Nanobody substitutions against a PRD domain protein

What is the target? It is a PRD domain protein of the TIGR03582 family, from Dielma fastidiosa; the chain shown may be only one domain of it. Structures and binding outcomes alike are computed here, not measured in a laboratory.

Target sequence: MKLKYLDTILNNSDVSAEVSEEIVRCMKQVDEKLKQLKIEFSDENAEMVFTNHLVALTKRILSKEFIPDLDDSLMEGVSLQAMQLSEELVKDLFESHGCEVNKSELFLVATHIQLYLENRKDGKNNE

Where does the binder, a nanobody, sit? It lies against helical residues including N45, H53, L74, F107, L108, T111, H112, L115 and E118, and a loop running through I67, L70, E76 and G77.

Starting binder sequence: DVQLVESGGGLVQPGGSLRLSCAASESAFIGNNMAWYRQGPGEQRELVAVILINGTPNYADSVKGRFTISRDNAKNMVYLLMSNLRPEDTAVYYCNRFPPGPWGQGTQVTVSS

What holds the starting pose together? In CDR1, the binder's I30 touches the target's N45, and N33 hydrogen-bonds to T111. In CDR2, L52 rests against G77, F107 and T111, I53 meets H112 and L115, N54 hydrogen-bonds to E118, T56 touches G77, and N58 reaches L74 and E76. Y59 uses its backbone to bond S73. In CDR3, F98 covers L70 and L108, while P99 meets H53, I67 and L108. From the framework, L47 touches L74 and K64 forms a salt bridge with E76.

How are the steps compared? Each is set against the parent, the running best design. A variant predicted to bind better becomes the new parent; otherwise the parent stays.

1. Might the L52Q + F98Y variant, changed in CDR2 and CDR3, be expected to bind the target more poorly? Yes, far poorer binding is predicted, and the parent stays. L52 met the target's G77, F107 and T111; Q52 keeps only T111 and adds a side-chain hydrogen bond to the backbone of E76. Y98 still covers L70 and L108, as F98 did, but the binder's N58 loses its packing against E76. Perhaps a polar side chain is a poor partner for F107, though the two substitutions are not separated here.

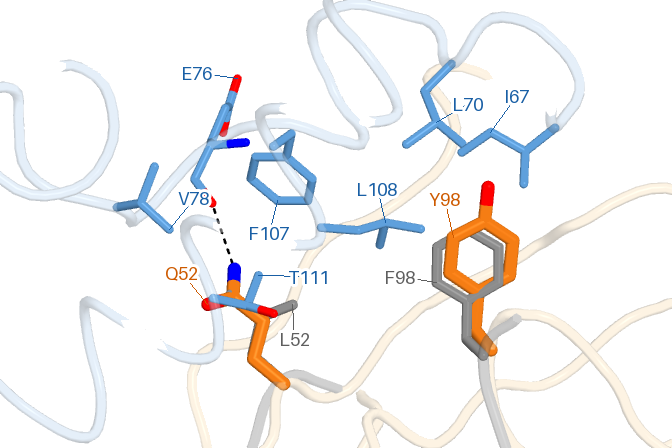
L52Q and F98Y, old side chains in gray and new ones in orange, with target residues I67, L70, E76, V78, F107, L108 and T111 in blue. In every panel, a dashed line is a polar contact in that particular model; only those that persist from model to model count as bonds in the text.

2. Rank L52E, in CDR2, against the parent: which binds the target more strongly? The parent, by a wide margin, according to the prediction, so it stays. L52 sits against G77, F107 and T111 of the target, whereas E52 has no placement the model trusts. A likely reason is that a negative charge gains little beside F107.

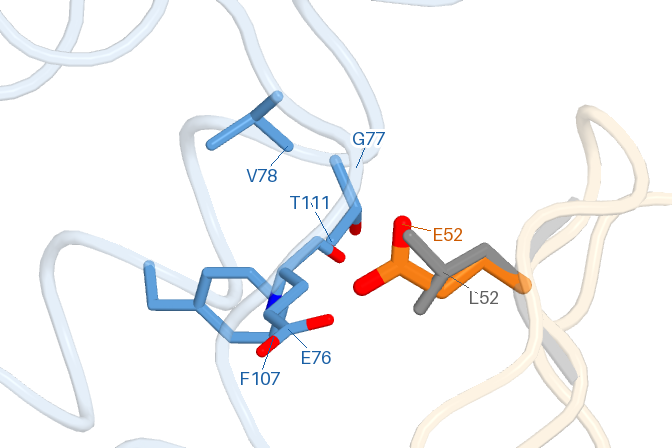
L52E laid onto the parent's pose, with target residues E76, G77, V78, F107 and T111.

3. Would L52G, at the same CDR2 position, disrupt binding to the target? Yes, severe disruption is predicted, and the parent is kept. Glycine has no side chain to replace leucine's contacts with the target's G77, F107 and T111, and the model finds no reliable pose for it. The loss of greasy bulk is the probable cause.

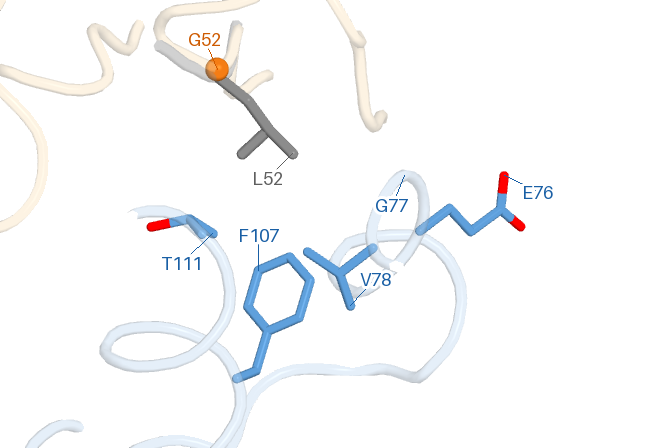
L52G laid onto the parent's pose, with target residues E76, G77, V78, F107 and T111.

4. Might the I53V + P99T variant, changed in CDR2 and CDR3, be expected to bind the target more poorly? Yes, much poorer binding is expected, and the parent stays. V53 keeps I53's contact with the target's L115 but loses H112. T99 has only slight contact with R60, I67 and L108, where P99 packed firmly on H53, I67 and L108. The binder's I30 also lets go of N45, while its N58 gains a side-chain hydrogen bond to the backbone of L74. Both new side chains may simply fill their places less well; which one costs more is not shown.

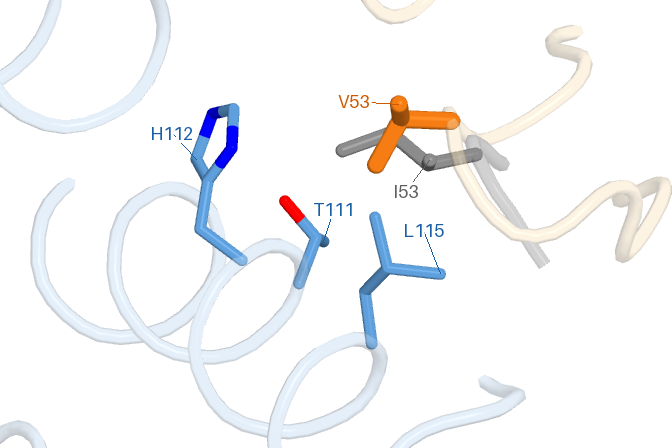
I53V, with target residues T111, H112 and L115.

5. Rank N33W + L52T, in CDR1 and CDR2, against the parent: which binds the target more strongly? The parent is predicted to be far stronger, and it remains. N33 hydrogen-bonds to the target's T111 and L52 covers G77, F107 and T111; neither W33 nor T52 can be placed with confidence. Tryptophan is much bulkier than asparagine, and threonine is smaller and more polar than leucine, so either change could plausibly hurt.

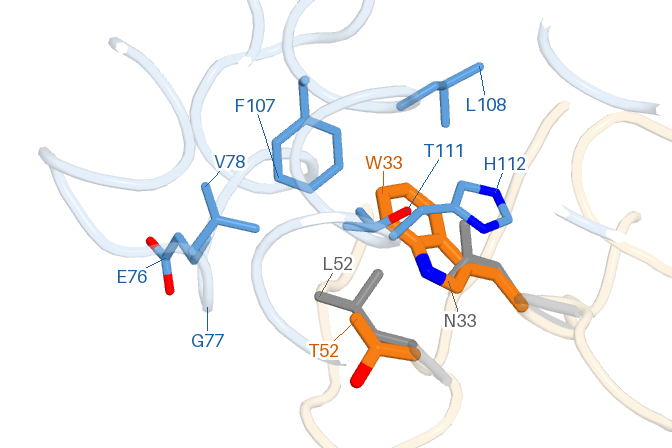
L52T and N33W laid onto the parent's pose, with target residues E76, G77, V78, F107, L108, T111 and H112.

6. Would N58Y, late in CDR2, disrupt binding to the target? Yes, the model expects heavy disruption, so the parent is unchanged. N58 packs against the target's L74 and E76 and its side chain hydrogen-bonds to the backbone of E76. Y58 settles into no dependable position. A large aromatic ring probably cannot stand in for a small amide here.

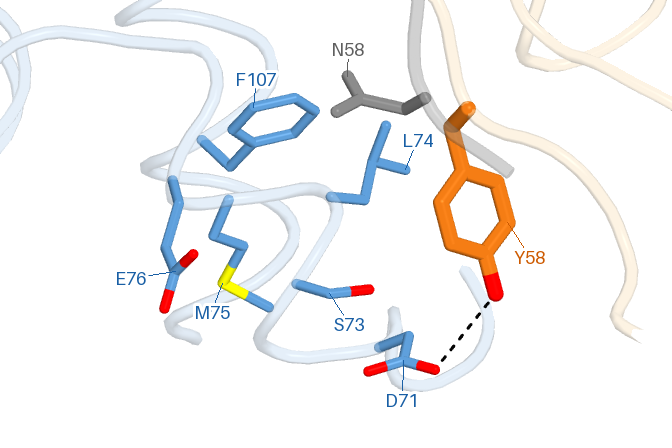
N58Y, with target residues D71, S73, L74, M75, E76 and F107.

7. Might the I30R + G55D variant, changed in CDR1 and CDR2, be expected to bind the target more poorly? No; it is predicted to bind better, and it becomes the parent. R30 packs against the target's N45 just as I30 did, and position 55 has no steady contact either before or after. The contacts therefore do not explain the gain, and neither substitution can claim it alone.

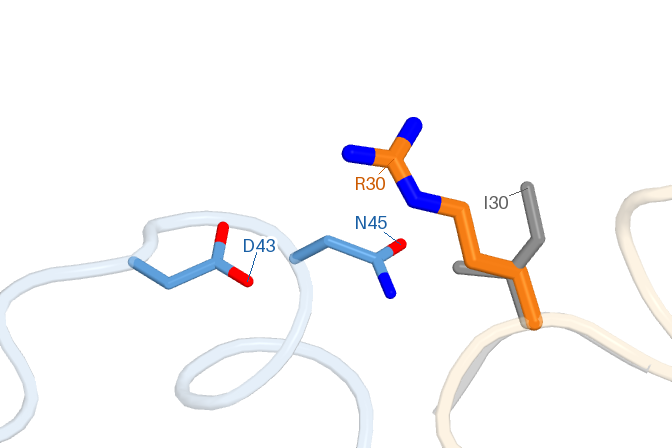
I30R, with target residues D43 and N45.

8. Rank L52Y + F98N, in CDR2 and CDR3, against the new parent: which binds the target more strongly? The parent, by a large predicted margin, and it stays. L52 touches the target's G77, F107 and T111, and F98 covers L70 and L108; the model is sure of neither replacement. N98 swaps a greasy side chain for a polar one beside two leucines, a plausible part of the loss, but Y52 changes at the same time.

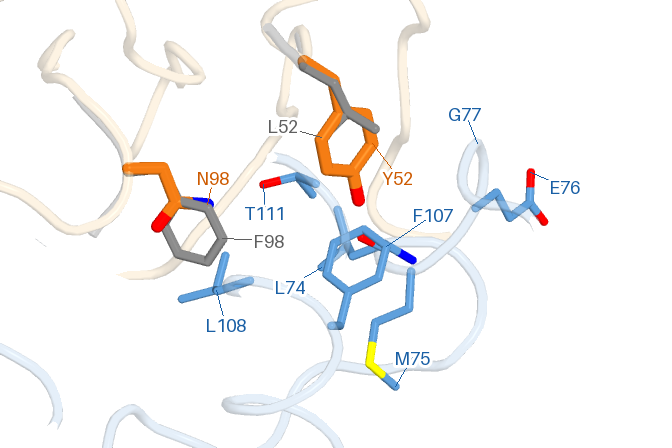
L52Y and F98N laid onto the parent's pose, with target residues L74, M75, E76, G77, F107, L108 and T111.

9. Would P99A, in CDR3, disrupt binding to the target? Yes, strongly, by the model's reckoning, so the parent is kept. P99 packs on the target's H53, I67 and L108, and A99 has no steady contact. Elsewhere in the binder, N54 no longer packs on E118, T56 leaves G77, and R30 trades packing on N45 for a hydrogen bond to it. N58 gains a side-chain bond to the backbone of L74, evidently too little to compensate. Alanine is probably too small to fill proline's place.

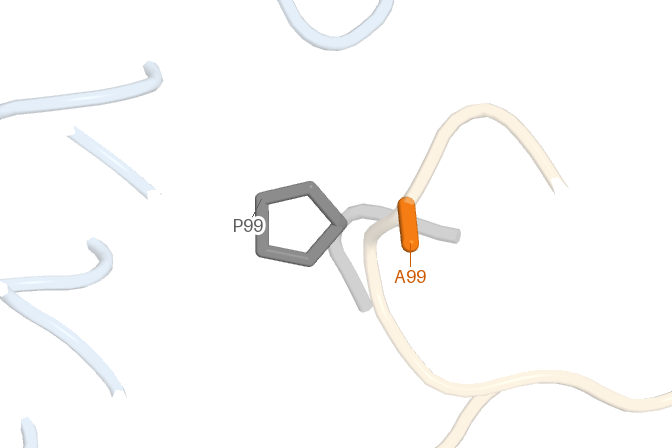
P99A, with the old binder laid onto the new pose; no target residue is close enough to be drawn.

10. Might the F98L variant, changed in CDR3, be expected to bind the target more poorly? No; better binding is predicted, and this becomes the parent. L98 keeps the contact with the target's L108 but gives up F98's contact with L70. Meanwhile the binder's N58 adds a side-chain hydrogen bond to the backbone of L74. Leucine is smaller yet still greasy, which may suit this spot better than a ring.

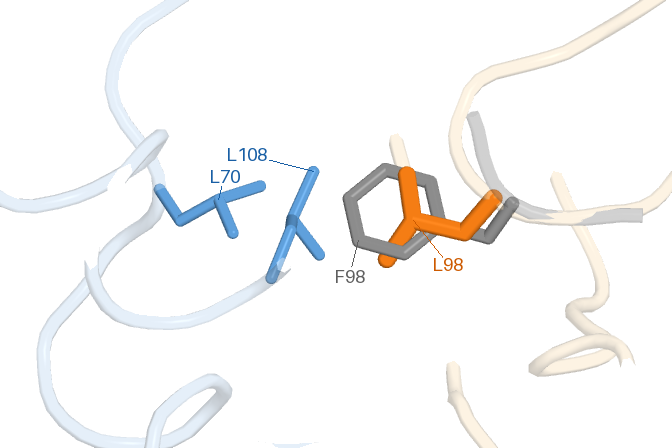
F98L, with target residues L70 and L108.

11. Rank M34L, in CDR1, against the parent: which binds the target more strongly? Neither; they look equivalent in the prediction, and the parent stays. Position 34 has no steady contact with the target in either design. The variant's R30 gains a salt bridge with D43, and its N54 a side-chain hydrogen bond to the backbone of G77, yet no predicted benefit follows.

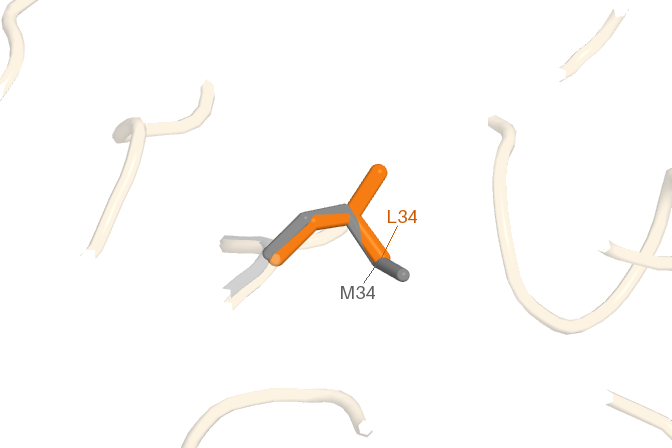
M34L; no target residue is close enough to be drawn.

12. Would L52F, in CDR2, disrupt binding to the target? Yes, badly, the model predicts, and the parent remains. F52 keeps L52's contacts with the target's F107 and T111 but loses G77. The binder's T56 also loses G77, and N33 no longer packs on T111. As phenylalanine is greasy too, its larger, rigid ring is the likelier problem.

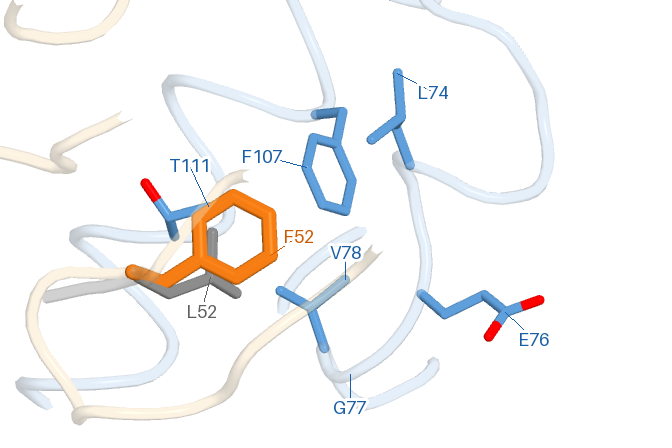
L52F, with target residues L74, E76, G77, V78, F107 and T111.

13. Might the N58Q variant, changed in CDR2, be expected to bind the target more poorly? Yes, poorer binding is expected, and the parent stays. N58's side chain bonds to the backbone of the target's L74 and E76 and packs on both residues. Q58 bonds to the backbone of E76 and G77 instead and packs only on L74, while the binder's T56 loses G77. The amide is the same, so the extra length probably matters.

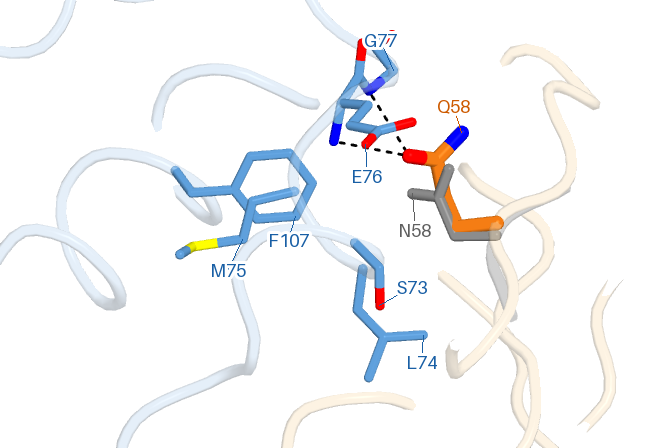
N58Q, with target residues S73, L74, M75, E76, G77 and F107.

14. Rank A28F, in CDR1, against the parent: which binds the target more strongly? Neither is predicted to have an edge, and the parent is kept. Position 28 makes no steady contact with the target, before or after. The binder's I53 stops packing on T111, with no visible effect on the outcome.

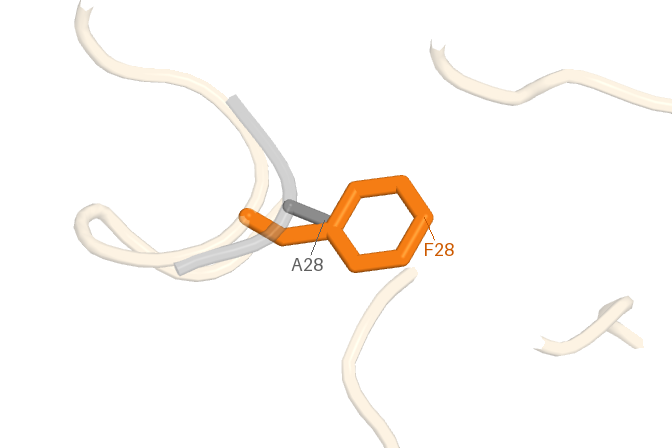
A28F; no target residue is close enough to be drawn.

15. Would R30K, in CDR1, disrupt binding to the target? No, predicted binding looks undisturbed, though not improved, so the parent stays. K30 packs on the target's N45 as R30 did. Both side chains are long and positively charged, which fits the even result.

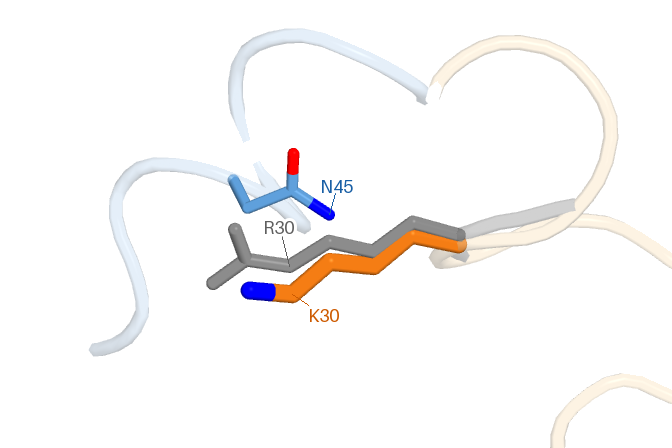
R30K, with target residue N45.

16. Might the R30S + N32Q variant, changed twice in CDR1, be expected to bind the target more poorly? No; binding should be similar, and the parent stays. S30 replaces R30's packing on the target's N45 with a hydrogen bond to it. Q32, like N32, only grazes V49. A long, charged side chain at position 30 thus seems unnecessary.

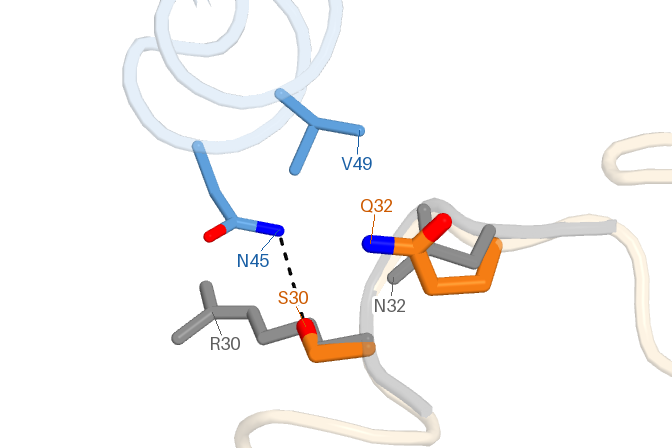
R30S and N32Q, with target residues N45 and V49.

17. Rank G31S + N58D, in CDR1 and CDR2, against the parent: which binds the target more strongly? The parent, by far, in the prediction, and it stays. S31 makes only light contacts with the target, as G31 did. D58 still packs on L74 and hydrogen-bonds to S73, but it loses N58's bonds to the backbone of L74 and E76 and lies near D71, another negative charge. That repulsion may explain much of the loss, though G31S is not tested alone. The binder's V50 gains contact with L74.

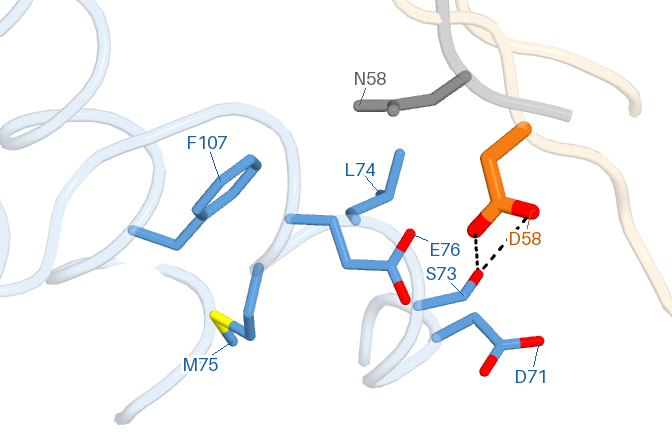
N58D, with target residues D71, S73, L74, M75, E76 and F107.

Which design comes out ahead? It is the starting binder with I30R, G55D and F98L, predicted to bind far better than the start, with a confidently modelled interface.

Final binder sequence: DVQLVESGGGLVQPGGSLRLSCAASESAFRGNNMAWYRQGPGEQRELVAVILINDTPNYADSVKGRFTISRDNAKNMVYLLMSNLRPEDTAVYYCNRLPPGPWGQGTQVTVSS

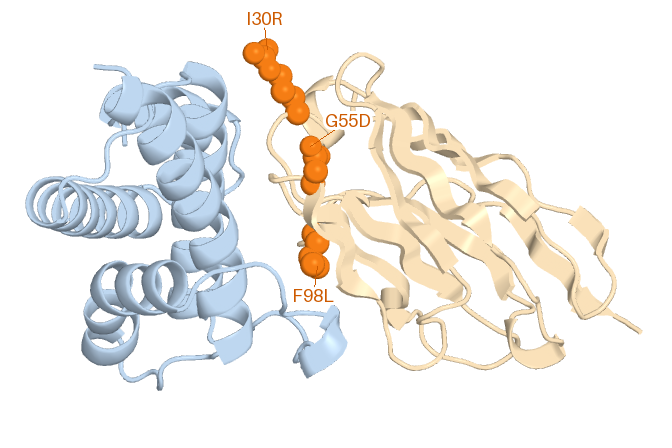
The whole final complex, target in pale blue and binder in pale orange, with the side chains that differ from the start as orange spheres.

What does this target want from a binder? The predictions favor leucine at position 52, against the target's G77, F107 and T111: glutamate, glycine and phenylalanine each fail alone, and glutamine, threonine and tyrosine fail in combinations. They favor asparagine at 58, short enough to bond the backbone of L74 and E76; glutamine and tyrosine do worse, as does aspartate, tested only alongside G31S. Proline at 99 should stay, since alanine loses its contacts. Position 98, facing L108, calls for a greasy side chain, with leucine preferred to phenylalanine. Keeping N33 and I53 is the cautious choice, as their replacements were tried only in company. Position 30 is tolerant: arginine, lysine and, alongside N32Q, serine look alike beside N45. What to avoid, then, is polarity, excess bulk or lost bulk at 52, added length or negative charge at 58, and a shrunken side chain at 99.